The target is an Fe/B12 periplasmic-binding domain-containing protein from a marine sediment metagenome.

Target sequence: MEKRIEAVLSETSSLVENNRPRVLYVVWYKPLWTAGSGTFIDELIQKAGGINIAGDIAGWPQINLETVIEKNPQVIIIGYSQDQPELIQAVRNESTLDQTDAFKNDQIHTIDTDIVSRTGPRIVNALEEMAKIIHPEMFGENVSD

Starting minibinder sequence: SLREYRQMRAIMRQMVAEMSPKTRRKVRQDPEFRRLFRESADPGNPGAMLRLFQRLAAISQKDQ

Predicted structure:
Amino acid sequence: MEKRIEAVLSETSSLVENNRPRVLYVVWYKPLWTAGSGTFIDELIQKAGGINIAGDIAGWPQINLETVIEKNPQVIIIGYSQDQPELIQAVRNESTLDQTDAFKNDQIHTIDTDIVSRTGPRIVNALEEMAKIIHPEMFGENVSD
Amino acid sequence: SLREYRQMRAIMRQMVAEMSPKTRRKVRQDPEFRRLFRESADPGNPGAMLRLFQRLAAISQKDQ
């Protein structure tokens, strides 16, 4: 388990800022709730080699779509649960976000909220899943070797 | 962290406080809410807390 975390960090800890994709994590939509600094989600994004676009705001802020457009995420990750399947479609149907790099390049992904949020073995799975989403070139081939 | 856990709890308390009495009764009677509420009592399980938030938001929106 610690070996798997260290394997991810060995690849991501030395990345320069230009090689860290800008990431928006979506907790809820209408209104848009996200994870800011000091949260475990923010920590996972950073360890996975991304930049949290909400990293300048503490806690669990609501942010408006204008701010999202201005910060221009390259990757959007939606915290999915089977209790709220409409969340994914609500985000995907938000035409205001069409201007973001994430929408232009179809980088809208989901992570199961249960694996992202639990301590122990599931937190390792969450870190690895985020790393694959954020850096598919680095982690799509190397974890199984 | 305990700070992160307490912040999310405060947000959810405010959401419930702003609910109509009808919606609040629906939340109290919801089996999934009761399960998630019990699981979220462990601050080392922030995922249960996020799931609880999502459940509350979904209930609130469906009854508007």

All structures and binding effects described here are computed predictions, not laboratory measurements.

## Round 1: A57M

The binder's A57, in helix 4, rests against target W28. Does A57M loosen the binder's hold?

Prediction: No, the modelled hold becomes firmer, and this design becomes the parent for further mutations. Methionine keeps the W28 contact and also reaches target P31, probably covering nonpolar surface that alanine is too short to bury.

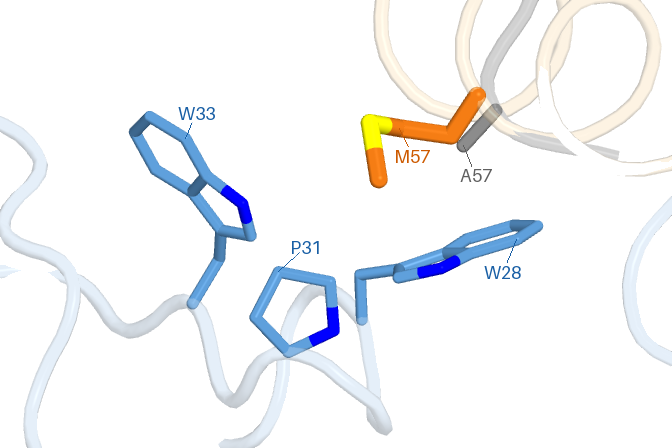
A57M near target W28, P31 and W33, with the old side chain gray, the new one orange and target residues blue. The close-ups each come from a single predicted structure, whose polar contacts are dashed; the text follows the consensus of the predictions, so the two can differ.

## Round 2: M8Q

In binder helix 1, M8 lies against target W60. Does M8Q compromise binding?

Prediction: Yes, severely, so the parent stays. Glutamine touches target T39 and hydrogen bonds to W60 and the G38 backbone. These polar contacts appear to be a poor exchange for a greasy side chain against the tryptophan ring.

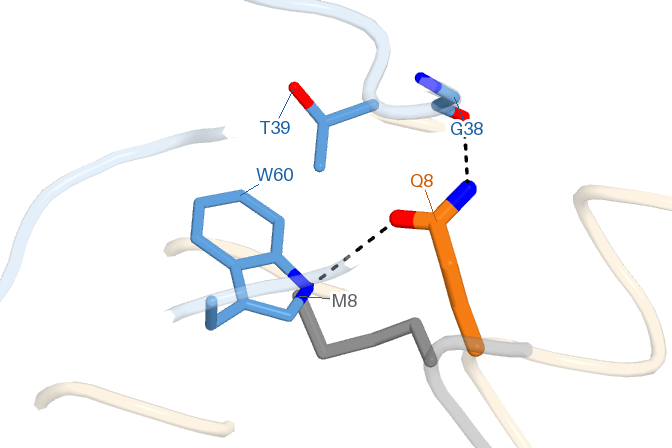
M8Q with target G38, T39 and W60, with the parent overlaid on the new pose.

## Round 3: G47N

G47, in binder helix 4, only grazes target T113, V116 and S117. Does G47N reduce affinity?

Prediction: Yes, computed affinity falls sharply, and glycine stays. The variant cannot be placed reliably on the target, so its contacts are unknown. The helix may pass too close here to admit asparagine.

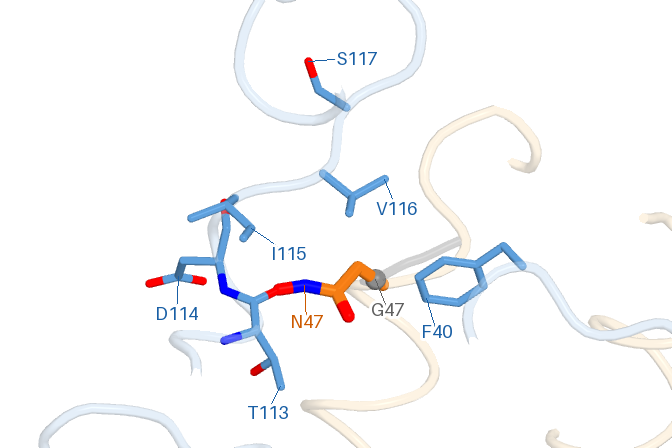
G47N with target F40 and the stretch from T113 to S117.

## Round 4: F53W

The binder's F53, in helix 4, sits against target V27 and W33. Does F53W weaken the grip?

Prediction: Yes, a weaker grip is expected, and the mutation is dropped. Tryptophan keeps those partners and adds target W60, but binder Q54 loses its hydrogen bond to target S81. The larger ring may nudge its neighbors out of place.

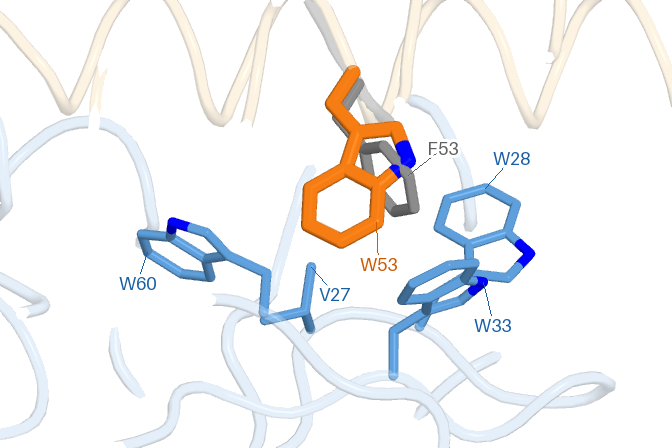
F53W among target V27, W28, W33 and W60.

## Round 5: M8S

Back in helix 1, serine replaces the binder methionine that leans on target W60. Does binding suffer with M8S?

Prediction: Yes, badly, and M8 is retained. No dependable bound arrangement emerges. Serine is small and polar, so this result and the glutamine one both suggest that W60 needs a nonpolar partner here.

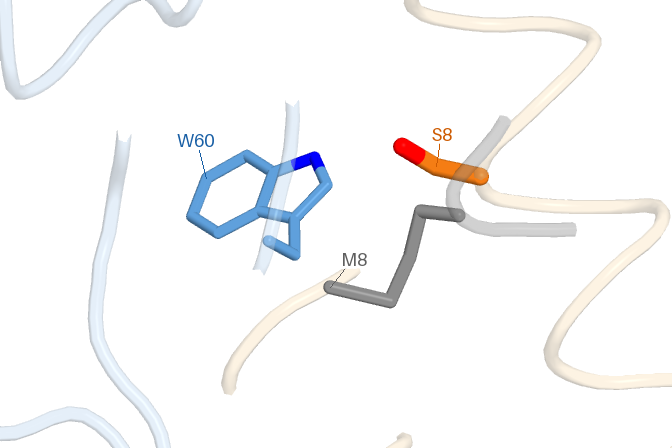
M8S beside target W60, with the variant overlaid on the parent's pose.

## Round 6: Q61K

Near the end of binder helix 4, Q61 lies against target W28 and hydrogen bonds to it and to the K30 backbone. Does Q61K lower affinity?

Prediction: Yes, affinity seems to decrease, so Q61 stays. Lysine gives up those contacts for a salt bridge with target E86, which apparently does not repay the loss.

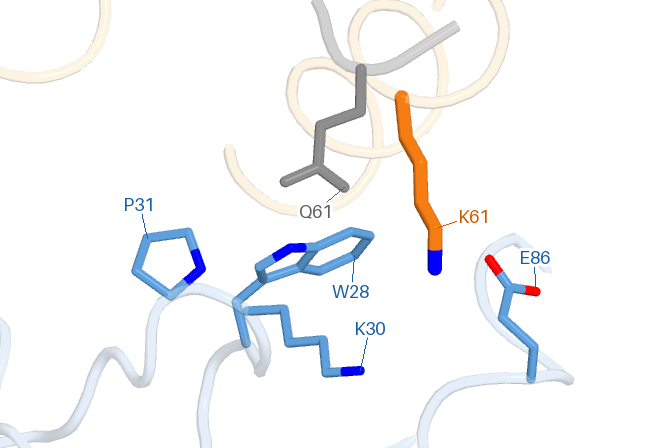
Q61K with target W28, K30, P31 and E86.

## Round 7: M8W

This time binder M8, the helix 1 neighbor of target W60, becomes a large aromatic. Does M8W reduce how well the binder holds on?

Prediction: Yes, the modelled hold is reduced, though less than with glutamine or serine, and methionine remains. Tryptophan still meets W60. Nonpolar character probably helps, with flexible methionine fitting better than a rigid ring.

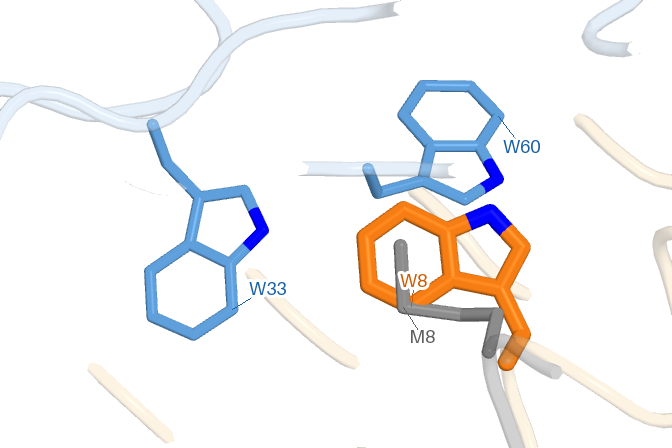
M8W next to target W33 and W60.

## Round 8: P46Y

P46, at the start of binder helix 4, contacts target F40. Is binding compromised by P46Y?

Prediction: No, it is expected to strengthen, and Y46 joins M57 in the parent. Tyrosine spans target F40, W60 and V116, while binder G44 and G47 gain backbone hydrogen bonds to the backbones of target R118 and V116, respectively. Both the broad ring and release from proline's backbone constraint may contribute.

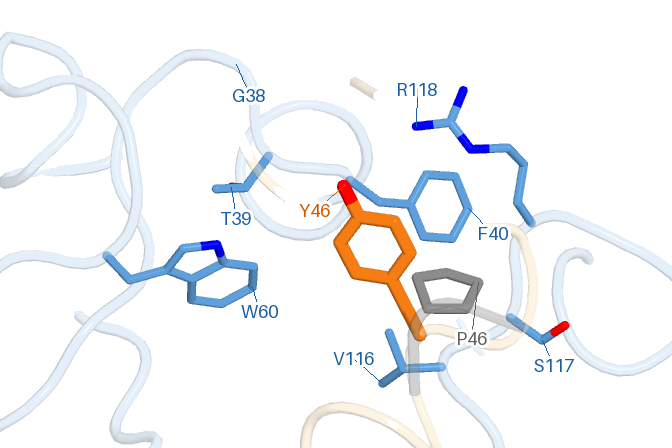
P46Y with target residues including F40, W60, V116 and R118.

## Round 9: Q54E

Binder Q54, in helix 4, touches target W28 and hydrogen bonds to S81, T113 and the backbones of V27 and G79. Does Q54E cost affinity?

Prediction: Yes, computed affinity drops steeply, so Q54 is kept. The variant has no trustworthy placement. Glutamate has nearly the same shape, but it is charged and cannot donate hydrogen bonds, which likely breaks this network.

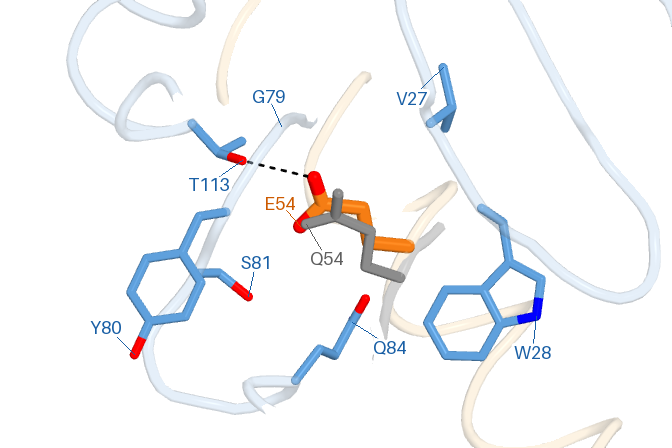
Q54E with target residues including V27, W28, G79, S81 and T113.

## Round 10: F53Y

Tyrosine adds just a hydroxyl to binder F53, the helix 4 ring beside target V27 and W33. Does F53Y loosen the hold?

Prediction: Yes, a far looser hold is expected, and the parent stands. How this variant would sit is unclear. One plausible cause is a hydroxyl forced into a snug, nonpolar space without a bonding partner.

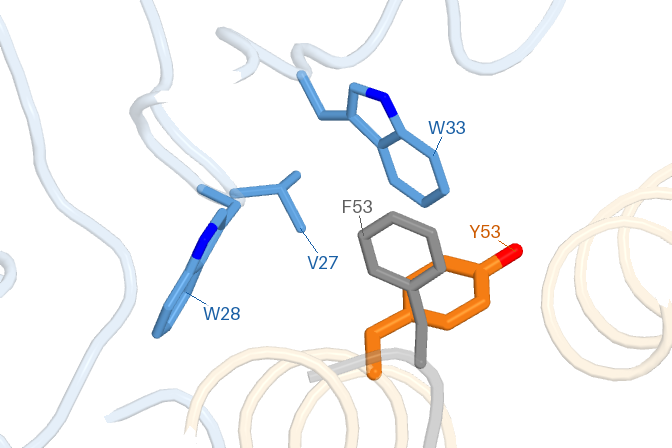
F53Y beside target V27, W28 and W33.

## Round 11: M57I

M57, in binder helix 4, covers target W28 and P31. Does M57I impair binding?

Prediction: Yes, greatly, and M57 stays. Isoleucine touches target W28 and W33 but misses P31, and binder S1 and E4 lose contact with target G38. Both side chains are hydrophobic, so methionine's long, unbranched shape is probably what matters.

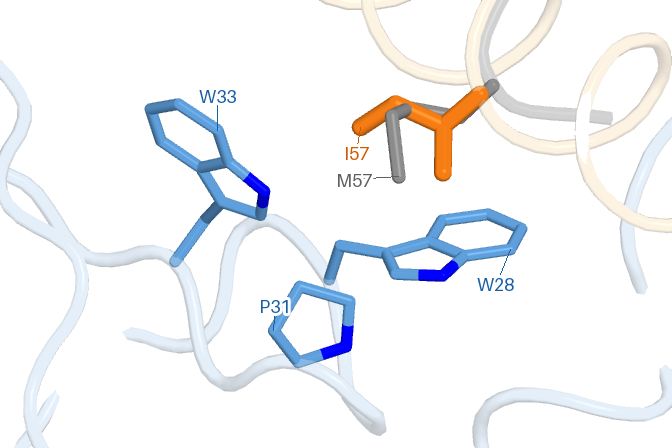
M57I with target W28, P31 and W33.

## Round 12: Y46K

The binder's Y46 extends from helix 4 across target F40, W60 and V116. Does Y46K reduce affinity?

Prediction: Yes, modelled affinity declines, so tyrosine is retained. Of those partners, lysine keeps only F40. A slender, charged chain seems less suited than a ring to covering this hydrophobic patch.

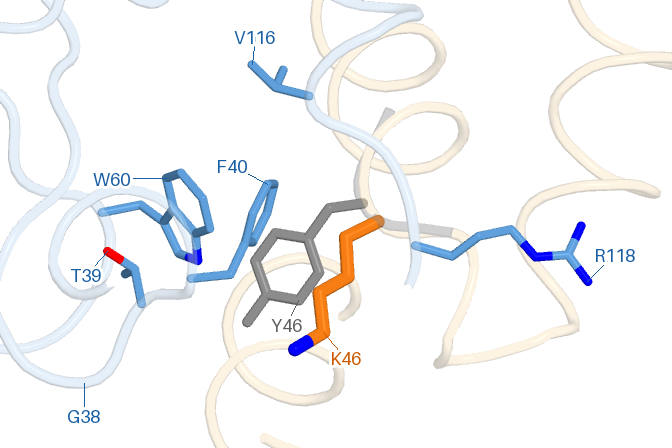
Y46K with target residues including F40, W60 and V116.

## Round 13: I11L

I11, in binder helix 1, presses on target W33. Does I11L weaken the binder's grip?

Prediction: Yes, the computed grip weakens, and I11 stays. Leucine still meets W33, so the local contacts do not explain the result. Elsewhere, binder S1 and E4 lose target G38 and binder Q54 loses its bond to target T113, perhaps reflecting a shift in seating.

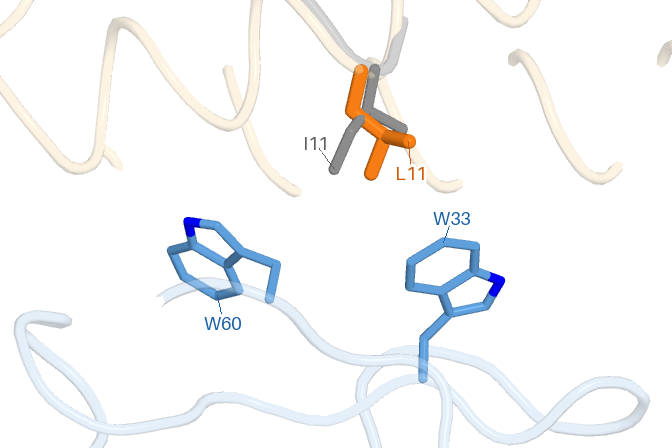
I11L near target W33 and W60.

## Round 14: Q7M

Binder Q7, in helix 1, only brushes target A58, G59 and W60. Does Q7M compromise binding?

Prediction: Yes, weaker binding is expected, and the mutation is set aside. Methionine settles against target G59, while binder Q54 again loses its bond to target T113. A glycine may offer too little surface to reward a hydrophobic partner.

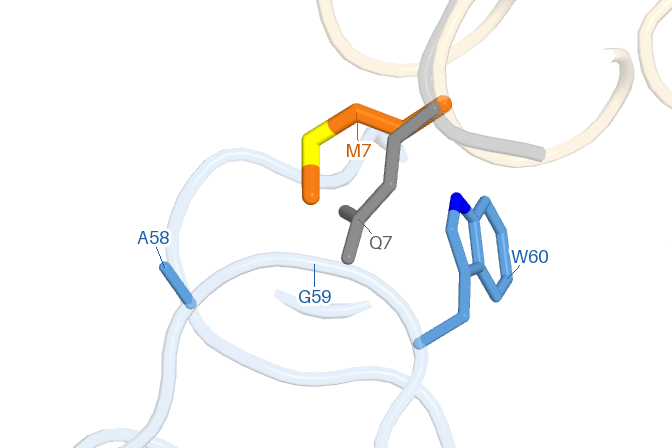
Q7M alongside target A58, G59 and W60.

## Round 15: E4D

In binder helix 1, E4 touches target G38 and T39, and its backbone hydrogen bonds to target W60. Does E4D lower affinity?

Prediction: No, affinity seems to increase, and D4 enters the parent. Aspartate keeps the T39 contact and W60 bond, lies against W60, hydrogen bonds to the target's F40 backbone and forms a salt bridge with target R118. The shorter chain likely positions the same charge better.

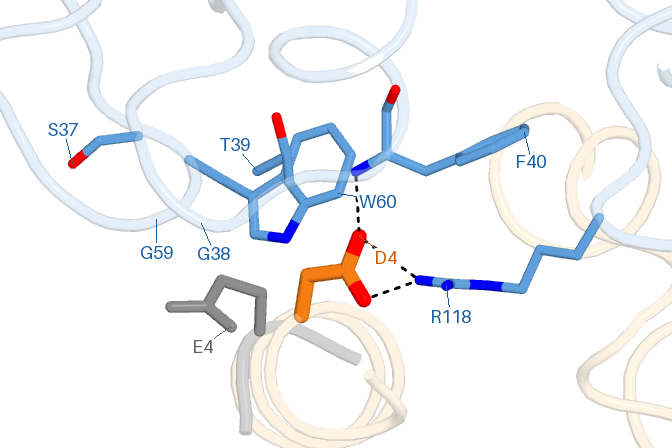
E4D with target residues including T39, F40, W60 and R118.

## Round 16: F53M

A flexible chain now replaces binder F53, the helix 4 ring against target V27 and W33. Does F53M reduce the hold?

Prediction: Yes, the modelled hold is much reduced, and F53 remains. Methionine keeps W33 but loses V27, and binder D4 loses its salt bridge to target R118. Together with the tryptophan and tyrosine results, this suggests a space fitted to a plain phenyl ring.

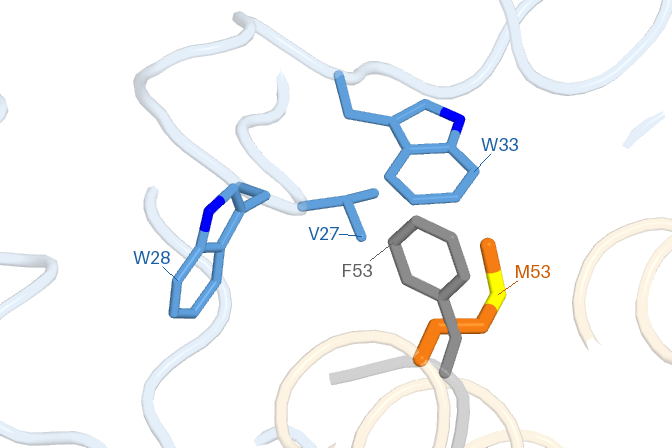
F53M with target V27, W28 and W33.

## What this target wants

The best design carries E4D, P46Y and M57 from A57M. It is predicted to bind far better than the start, with a confidently modelled interface.

Final sequence: SLRDYRQMRAIMRQMVAEMSPKTRRKVRQDPEFRRLFRESADPGNYGAMLRLFQRLMAISQKDQ

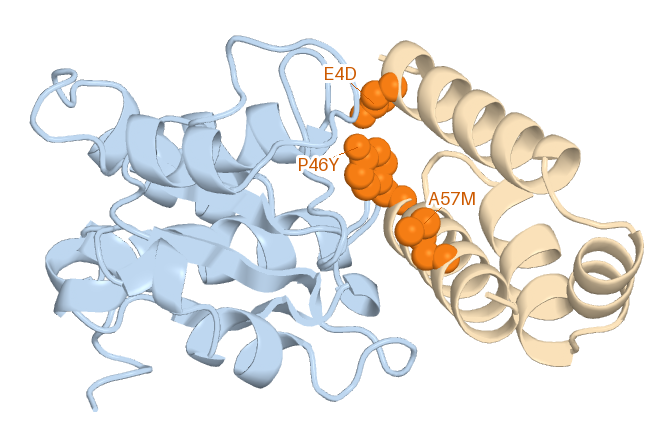
The final complex, with the target pale blue, the binder pale orange and the mutated side chains D4, Y46 and M57 as orange spheres.

The predictions favor closely fitted nonpolar side chains over the target's W28, W33, F40 and W60. On binder helix 4, that means a broad aromatic at 46, phenylalanine at 53 and long, unbranched methionine at 57. On helix 1, it means methionine at 8 and isoleucine at 11.

Among polar contacts, they favor a short acid at binder position 4, facing target R118, and neutral glutamines at 54 and 61 that bond to the target backbone. Binder R51 and R55 also form salt bridges with target D83, and R51 with D114, though neither arginine is tested by mutation.

The predictions discourage polar replacements at binder position 8, asparagine in place of G47, methionine at 7, lysine at 46 or 61, and an acid at 54. Even conservative swaps deserve caution: F53Y, M57I and I11L all weaken computed binding, which suggests that exact shape matters here as well as chemical class.